The binder covers a largely greasy surface on the nascent polypeptide-associated complex protein of Thermoplasma volcanium: a methionine-rich helix, the face of a neighbouring sheet and nearby loops.

Target sequence: MIPGRMNSREMRRLMAQMGIKSTEMDDVKKVIFVGKEKDYVIENAQVTMIEAQGVKTFQVVGDFRETPKKQEGKKEETFPEDDIKLVMDQTGVAREKAIEALKAASGEPAQAILNLTQK

The binder is a 121-residue nanobody, whose framework carries three variable loops, CDR1, CDR2 and CDR3.

Starting sequence: QVQLVETGGGLVQPGGSLRLSCTASGFTIRDYDMHWVRQAPGKGLEWLSSIRGITGRISYADSVKGRFTISRDNAKNTLYLQMNSLQPDDTAVYFCARLNIGLGGELSLYWGQGTQVTVSS

Numbering runs sequentially along each chain, without an antibody scheme. At the start, the framework lies against the target's helix and N-terminal tail, CDR3 spans helix and sheet, and CDR2 meets the turn around target Q53. Every structure and binding change here is a computational prediction, and none has been observed in an experiment.

## Design 1

Is the R52W, S59H, G105H variant predicted to bind the target more strongly?

Prediction: No, it appears comparable to the start. In CDR2, W52 trades arginine's hydrogen bond to target T57 for wider packing, and H59 adds a hydrogen bond to target Q53. In CDR3, H105 bonds to target E24, T48 and Q59, replacing a backbone bond to S22. Extra contacts need not mean extra affinity, and the starting design stays.

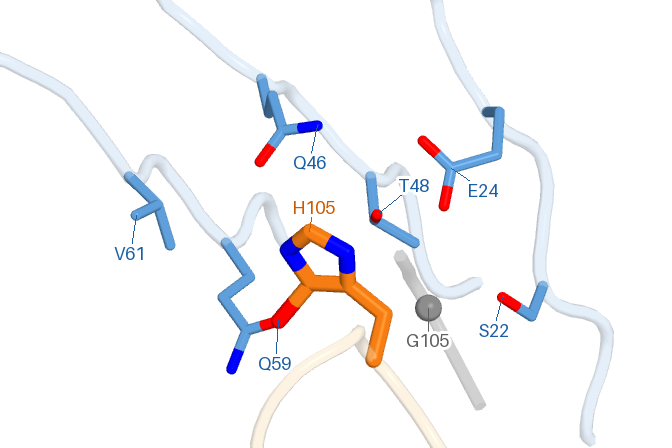
G105H near target S22, E24, T48 and Q59, with the old residue gray, the new one orange and target residues blue. In every panel, a dashed line is a polar contact in that particular model; the description keeps to bonds found in a majority of the models.

## Design 2

Would D33L, R57K and I58K together be considered affinity-maturing?

Prediction: Yes, modelled affinity matures slightly. In CDR1, L33 grazes target A52, where aspartate has no steady contact. In CDR2, neither lysine holds the target, and binder R52 takes over from R57 against target V55. These small shifts do not clearly explain the gain. All three mutations carry forward.

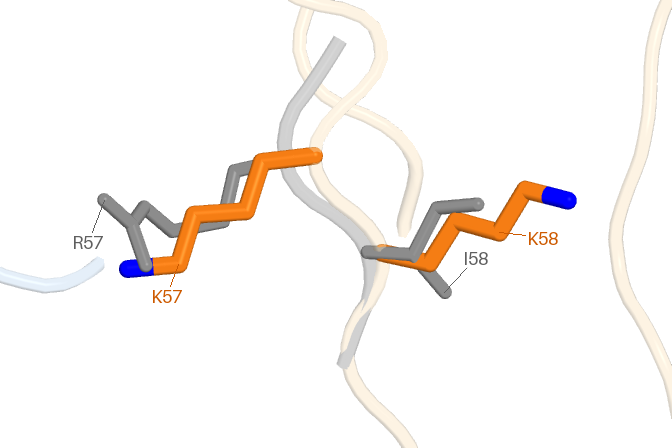
R57K and I58K, with the old binder laid onto the new pose and no target residue near enough to draw.

## Design 3

What is the expected binding outcome of T28S with G53P?

Prediction: Probably diminished binding. Neither T28 in CDR1 nor G53 in CDR2 steadily touches the target, and the variant cannot be placed reliably, so contacts offer no explanation. Design 2 remains the best design so far.

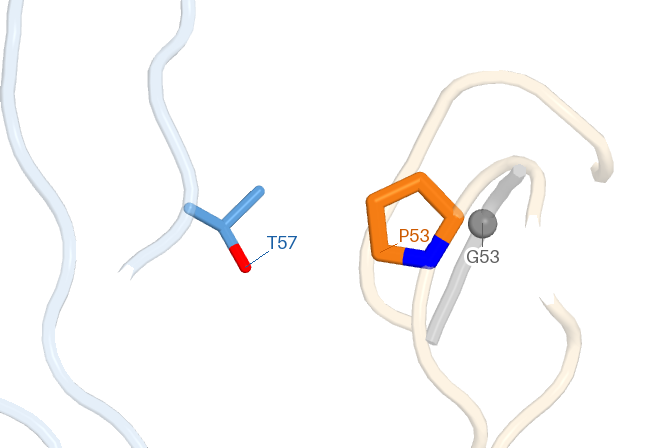
G53P near target T57, with the old binder laid onto the new pose.

## Design 4

Is the R52L, K58I, E106K variant predicted to bind more strongly?

Prediction: No, it appears comparable to design 2. Binder L52 keeps arginine's contact with target V55 but loses its hydrogen bond to the backbone of target A52. Binder positions 58 and 106 stay out of contact. Nothing is kept.

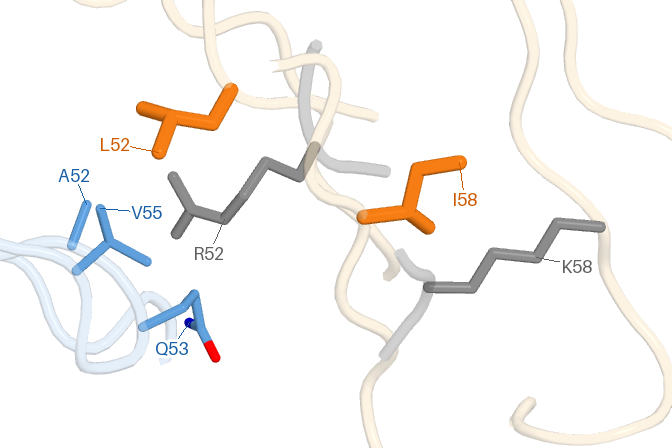
R52L and K58I, with target A52, Q53 and V55.

## Design 5

Would L109A be considered an affinity-maturing change?

Prediction: No, it erodes computed affinity. In design 2, L109 of CDR3 rests on M11 and M15 of the target helix; with alanine, no dependable pose emerges. A methyl group is probably too short to cover those methionines, and leucine stays.

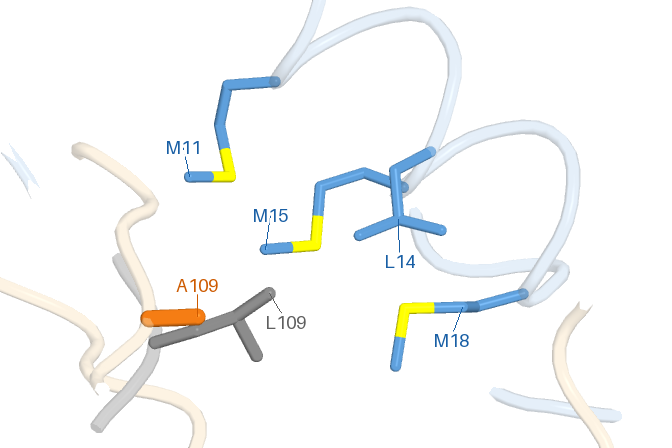
L109A beside target M11, L14, M15 and M18.

## Design 6

What is the expected binding outcome of L99I with G102N?

Prediction: Probably diminished binding, so design 2 stands. Before mutation, L99 of CDR3 nestles against target M15 and I20, and the backbone of binder G102 bonds to target Q59. The variant has no convincing placement. Altered branching or the loss of glycine's flexibility could be responsible.

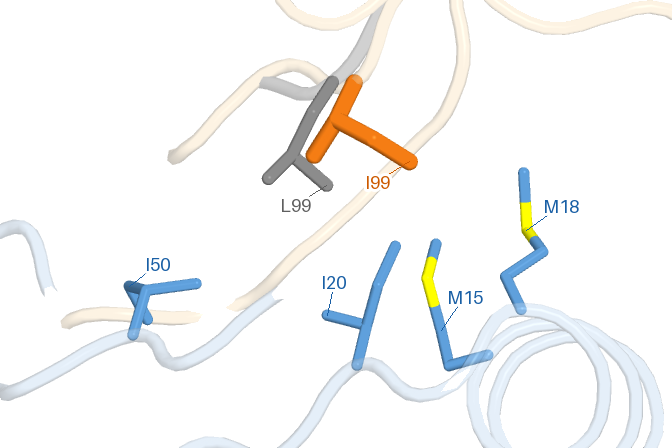
L99I among target M15, M18, I20 and I50.

## Design 7

Is the L33W variant predicted to bind more strongly?

Prediction: No, it appears comparable to design 2. The larger ring lies against target A52, which leucine only brushes, but binder R52 loses its hydrogen bond to that residue's backbone. Gains and losses may cancel, and leucine stays.

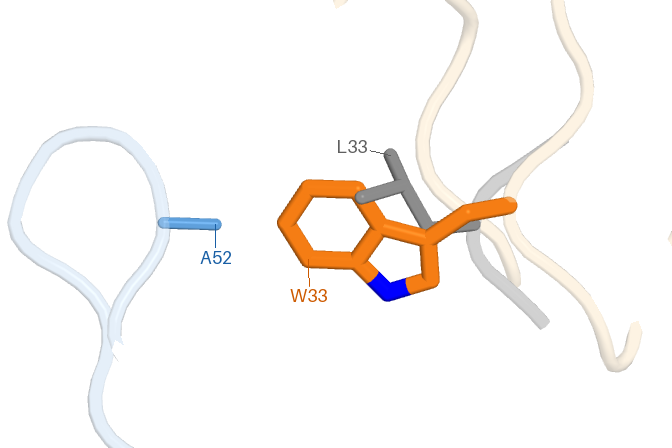
L33W beside target A52.

## Design 8

Would H35W, R52A and L99V together mature affinity?

Prediction: No, predicted affinity erodes sharply. In design 2, H35 of CDR1 meets target M18, binder R52 meets target A52 and V55, and binder L99 meets target M15 and I20. The variant finds no reliable pose and is dropped. Crowding from tryptophan and gaps left by the smaller residues are both plausible causes.

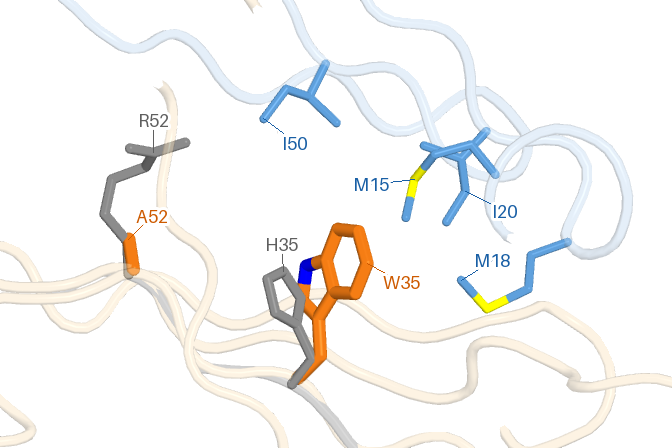
H35W and R52A, with target M15, M18, I20 and I50 and the old binder laid onto the new pose.

## Design 9

What is the expected binding outcome of S59N with G102H?

Prediction: Probably unchanged binding. Binder N59 hydrogen-bonds to target Q53, which serine only skims. Binder H102 loses glycine's backbone bond to target Q59, although neighbouring I101 forms one instead. The exchange looks even, and design 2 stands.

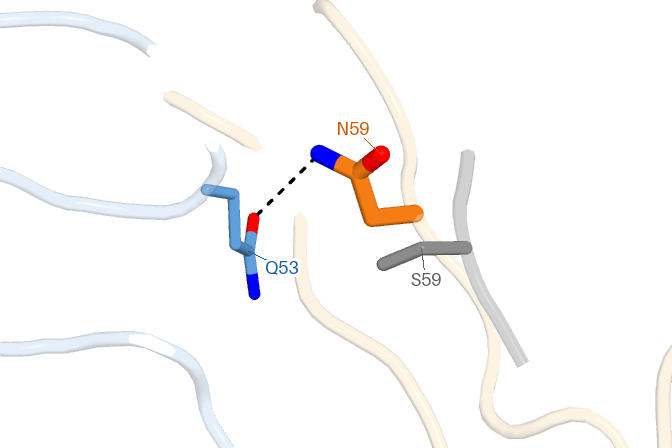
S59N beside target Q53.

## Design 10

Is the R52L, G53P variant predicted to bind more strongly?

Prediction: Yes, it appears to bind more strongly than design 2. Binder L52 gives up the hydrogen bond to target A52 and stays against V55, while P53, like glycine, makes no steady contact. Binder L33 and L107 gain packing on target I20 and I50, respectively.

Both mutations appear earlier in other company, without benefit. Proline may favor a CDR2 shape that suits leucine, or the earlier companions may mask a gain. Both carry forward.

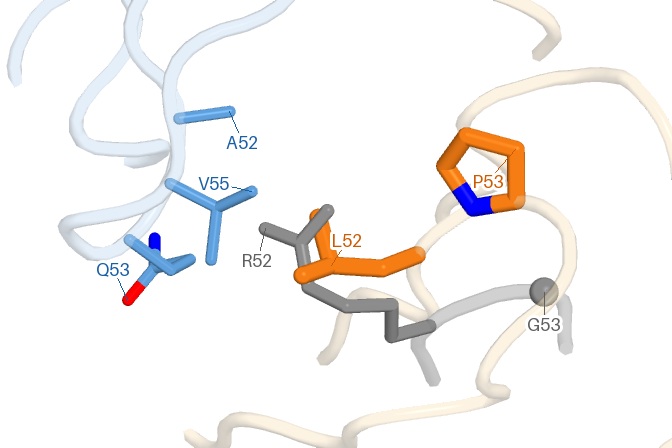
R52L and G53P near target A52, Q53 and V55.

## Design 11

Would T55I be considered an affinity-maturing change?

Prediction: Yes, it matures modelled affinity beyond design 10. Threonine at this CDR2 position has no lasting contact, whereas isoleucine reaches target V55. Replacing a hydroxyl with hydrocarbon probably helps bury that valine. Binder K57 also gains a backbone hydrogen bond to target Q53, and binder L103 meets target V61. This becomes the best design so far.

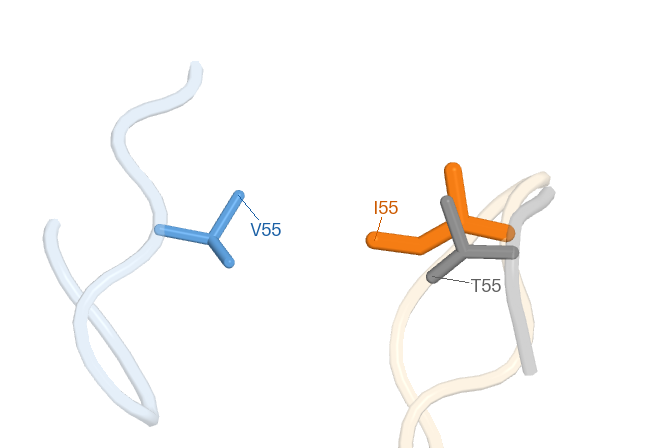
Binder T55I beside target V55.

## Design 12

What is the expected binding outcome of T28S, L52H and K57R?

Prediction: Probably diminished binding, so design 11 stands. Binder L52 and K57 both engage target Q53, whereas H52 and R57 touch only target V55. Binder position 28 stays out of contact. Releasing Q53 may contribute to the decline.

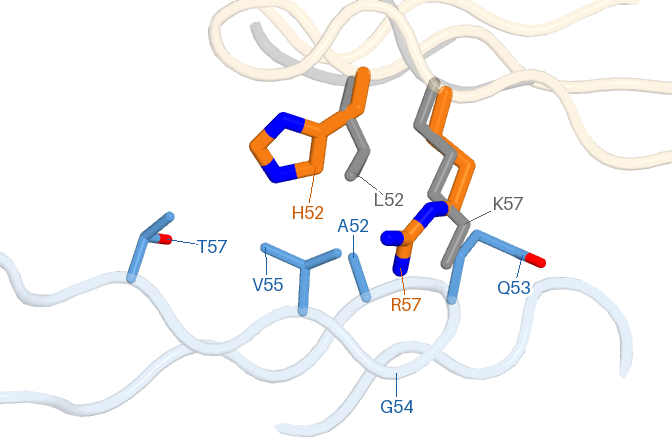
L52H and K57R near target A52, Q53 and V55.

## Design 13

Is the L99I, Y110I variant predicted to bind more strongly?

Prediction: No, it appears to bind more weakly than design 11. Binder I99 retains leucine's partners, target M15 and I20, and CDR3 position 110 has no steady contact either way. Farther off, binder L52 and K57 lose contacts with target Q53. Local contacts leave the decline unexplained, and neither mutation is kept.

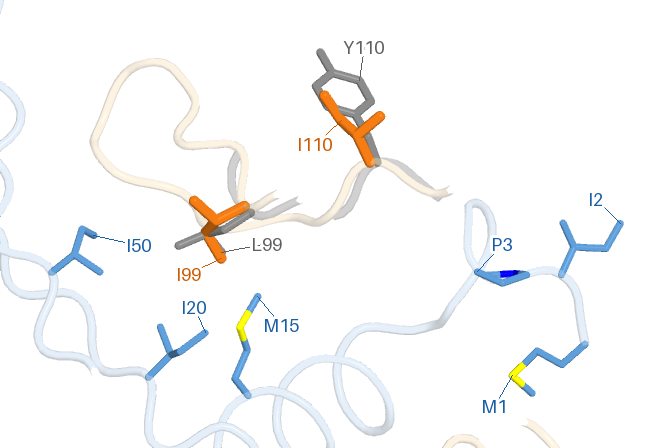
L99I and Y110I, with target P3, M15, I20 and I50.

## Design 14

Would L33Q, K57L and L103P together be affinity-maturing?

Prediction: No, computed affinity stays flat. Binder Q33 still meets target I20, and L57 preserves packing and a backbone bond with target Q53, suggesting that lysine's charge is dispensable. In CDR3, P103 leaves target V61 and just brushes Q46 and Q59. Design 11 stays.

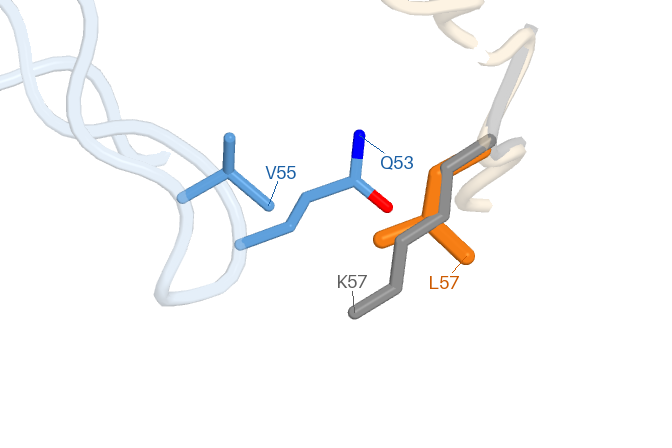
K57L near target Q53 and V55.

## Design 15

What is the expected binding outcome of L33V with Y110V?

Prediction: Probably unchanged binding, and neither is kept. The shorter binder V33 no longer reaches target I20, and position 110 still has no partner. Binder L52 and K57 lose contacts with target Q53, so that loss is not always costly; new framework contacts with target M1 and P3 may compensate.

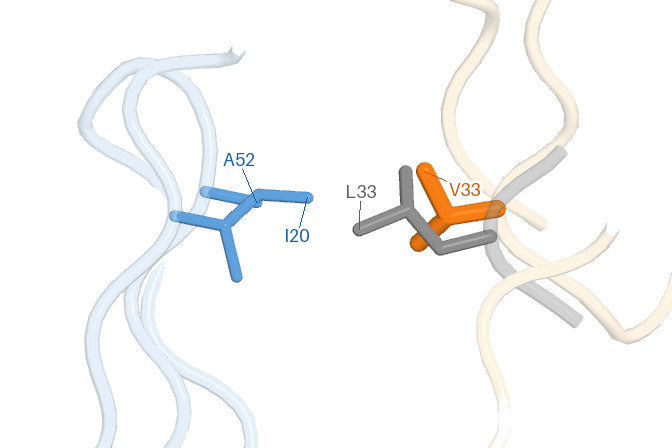
L33V near target I20 and A52.

## Design 16

Is the D31N, I55T, K57L variant predicted to bind more strongly?

Prediction: No, it appears to bind more weakly, and design 11 stands. Binder T55 lets go of target V55, L57 only grazes target Q53 where lysine bonds to it, and CDR1 position 31 remains out of contact. Because T55I helps on its own, its reversal is the likeliest cause.

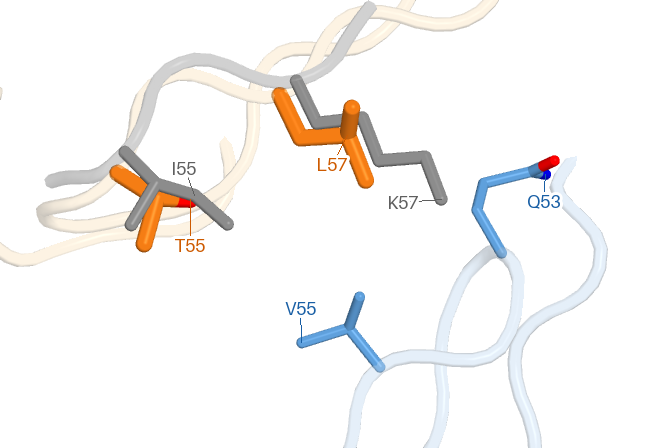
K57L and I55T near target Q53 and V55.

## Design 17

Would L99I, G104Y and Y110S together mature affinity?

Prediction: No, they erode predicted affinity, and design 11 stays. Binder I99 still meets target M15 and I20, Y104 skims target E24 and Q46 as glycine does, and position 110 remains unengaged. These contacts explain little, but every design carrying L99I fares worse, hinting that leucine's shape matters.

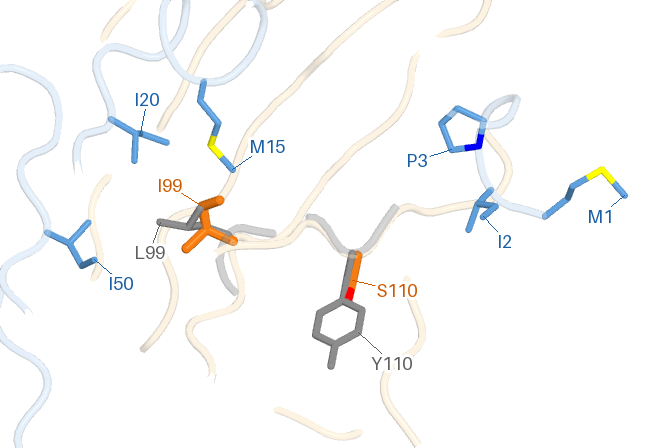
L99I and Y110S, with target P3, M15, I20 and I50.

## Design 18

What is the expected binding outcome of L52H, K57L and L109M?

Prediction: Probably diminished binding against design 11, and none is kept. Binder M109 adds target M18 to leucine's contacts. Binder H52 exchanges target Q53 for A52, however, and L57 loses lysine's bonds to Q53. A looser hold on the turn may outweigh any gain on the helix.

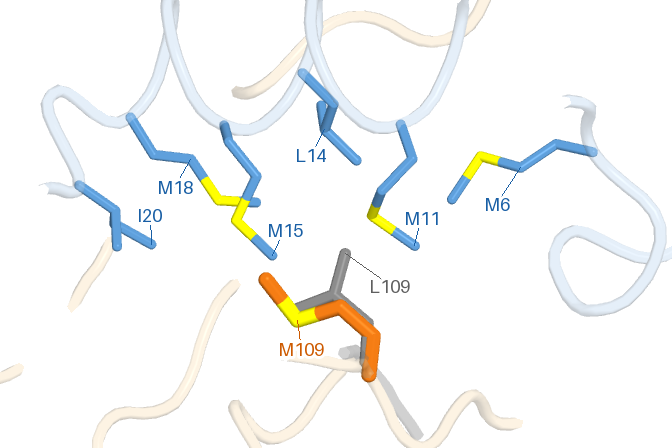
L109M among target M11, L14, M15 and M18.

## What this target wants

The best overall is design 11, which carries D33L, R52L, G53P, T55I, R57K and I58K. It is predicted to bind far better than the start, with moderate confidence in the modelled interface.

Final sequence: QVQLVETGGGLVQPGGSLRLSCTASGFTIRDYLMHWVRQAPGKGLEWLSSILPIIGKKSYADSVKGRFTISRDNAKNTLYLQMNSLQPDDTAVYFCARLNIGLGGELSLYWGQGTQVTVSS

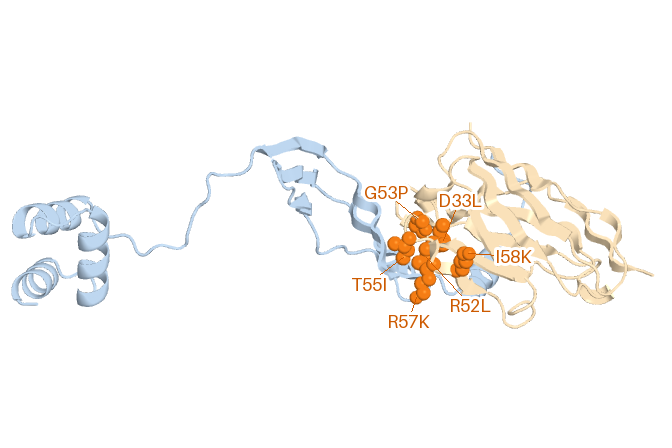
The final complex, with the target pale blue, the binder pale orange and side chains that differ from the start as orange spheres.

The predictions favor a largely hydrophobic cover over target M11, L14, M15 and M18, supplied by binder H35, V37, L45, W47, L99, L107, L109 and W111. On the sheet, they favor aliphatic side chains at binder 101 and 107, with CDR3 backbone bonds to target Q59. At the turn, they favor binder L52 paired with P53, and I55 against target V55. Binder K57 and S59 hydrogen-bond to target Q53, although these positions, like binder 33, accept some alternatives.

The predictions argue against shrinking binder L109 to alanine or returning position 55 to threonine. Less firmly, since these mutations never come alone, they disfavor isoleucine or valine at 99 and histidine at 52. Overall, they favor well-fitted nonpolar side chains over added bulk or extra hydrogen bonds.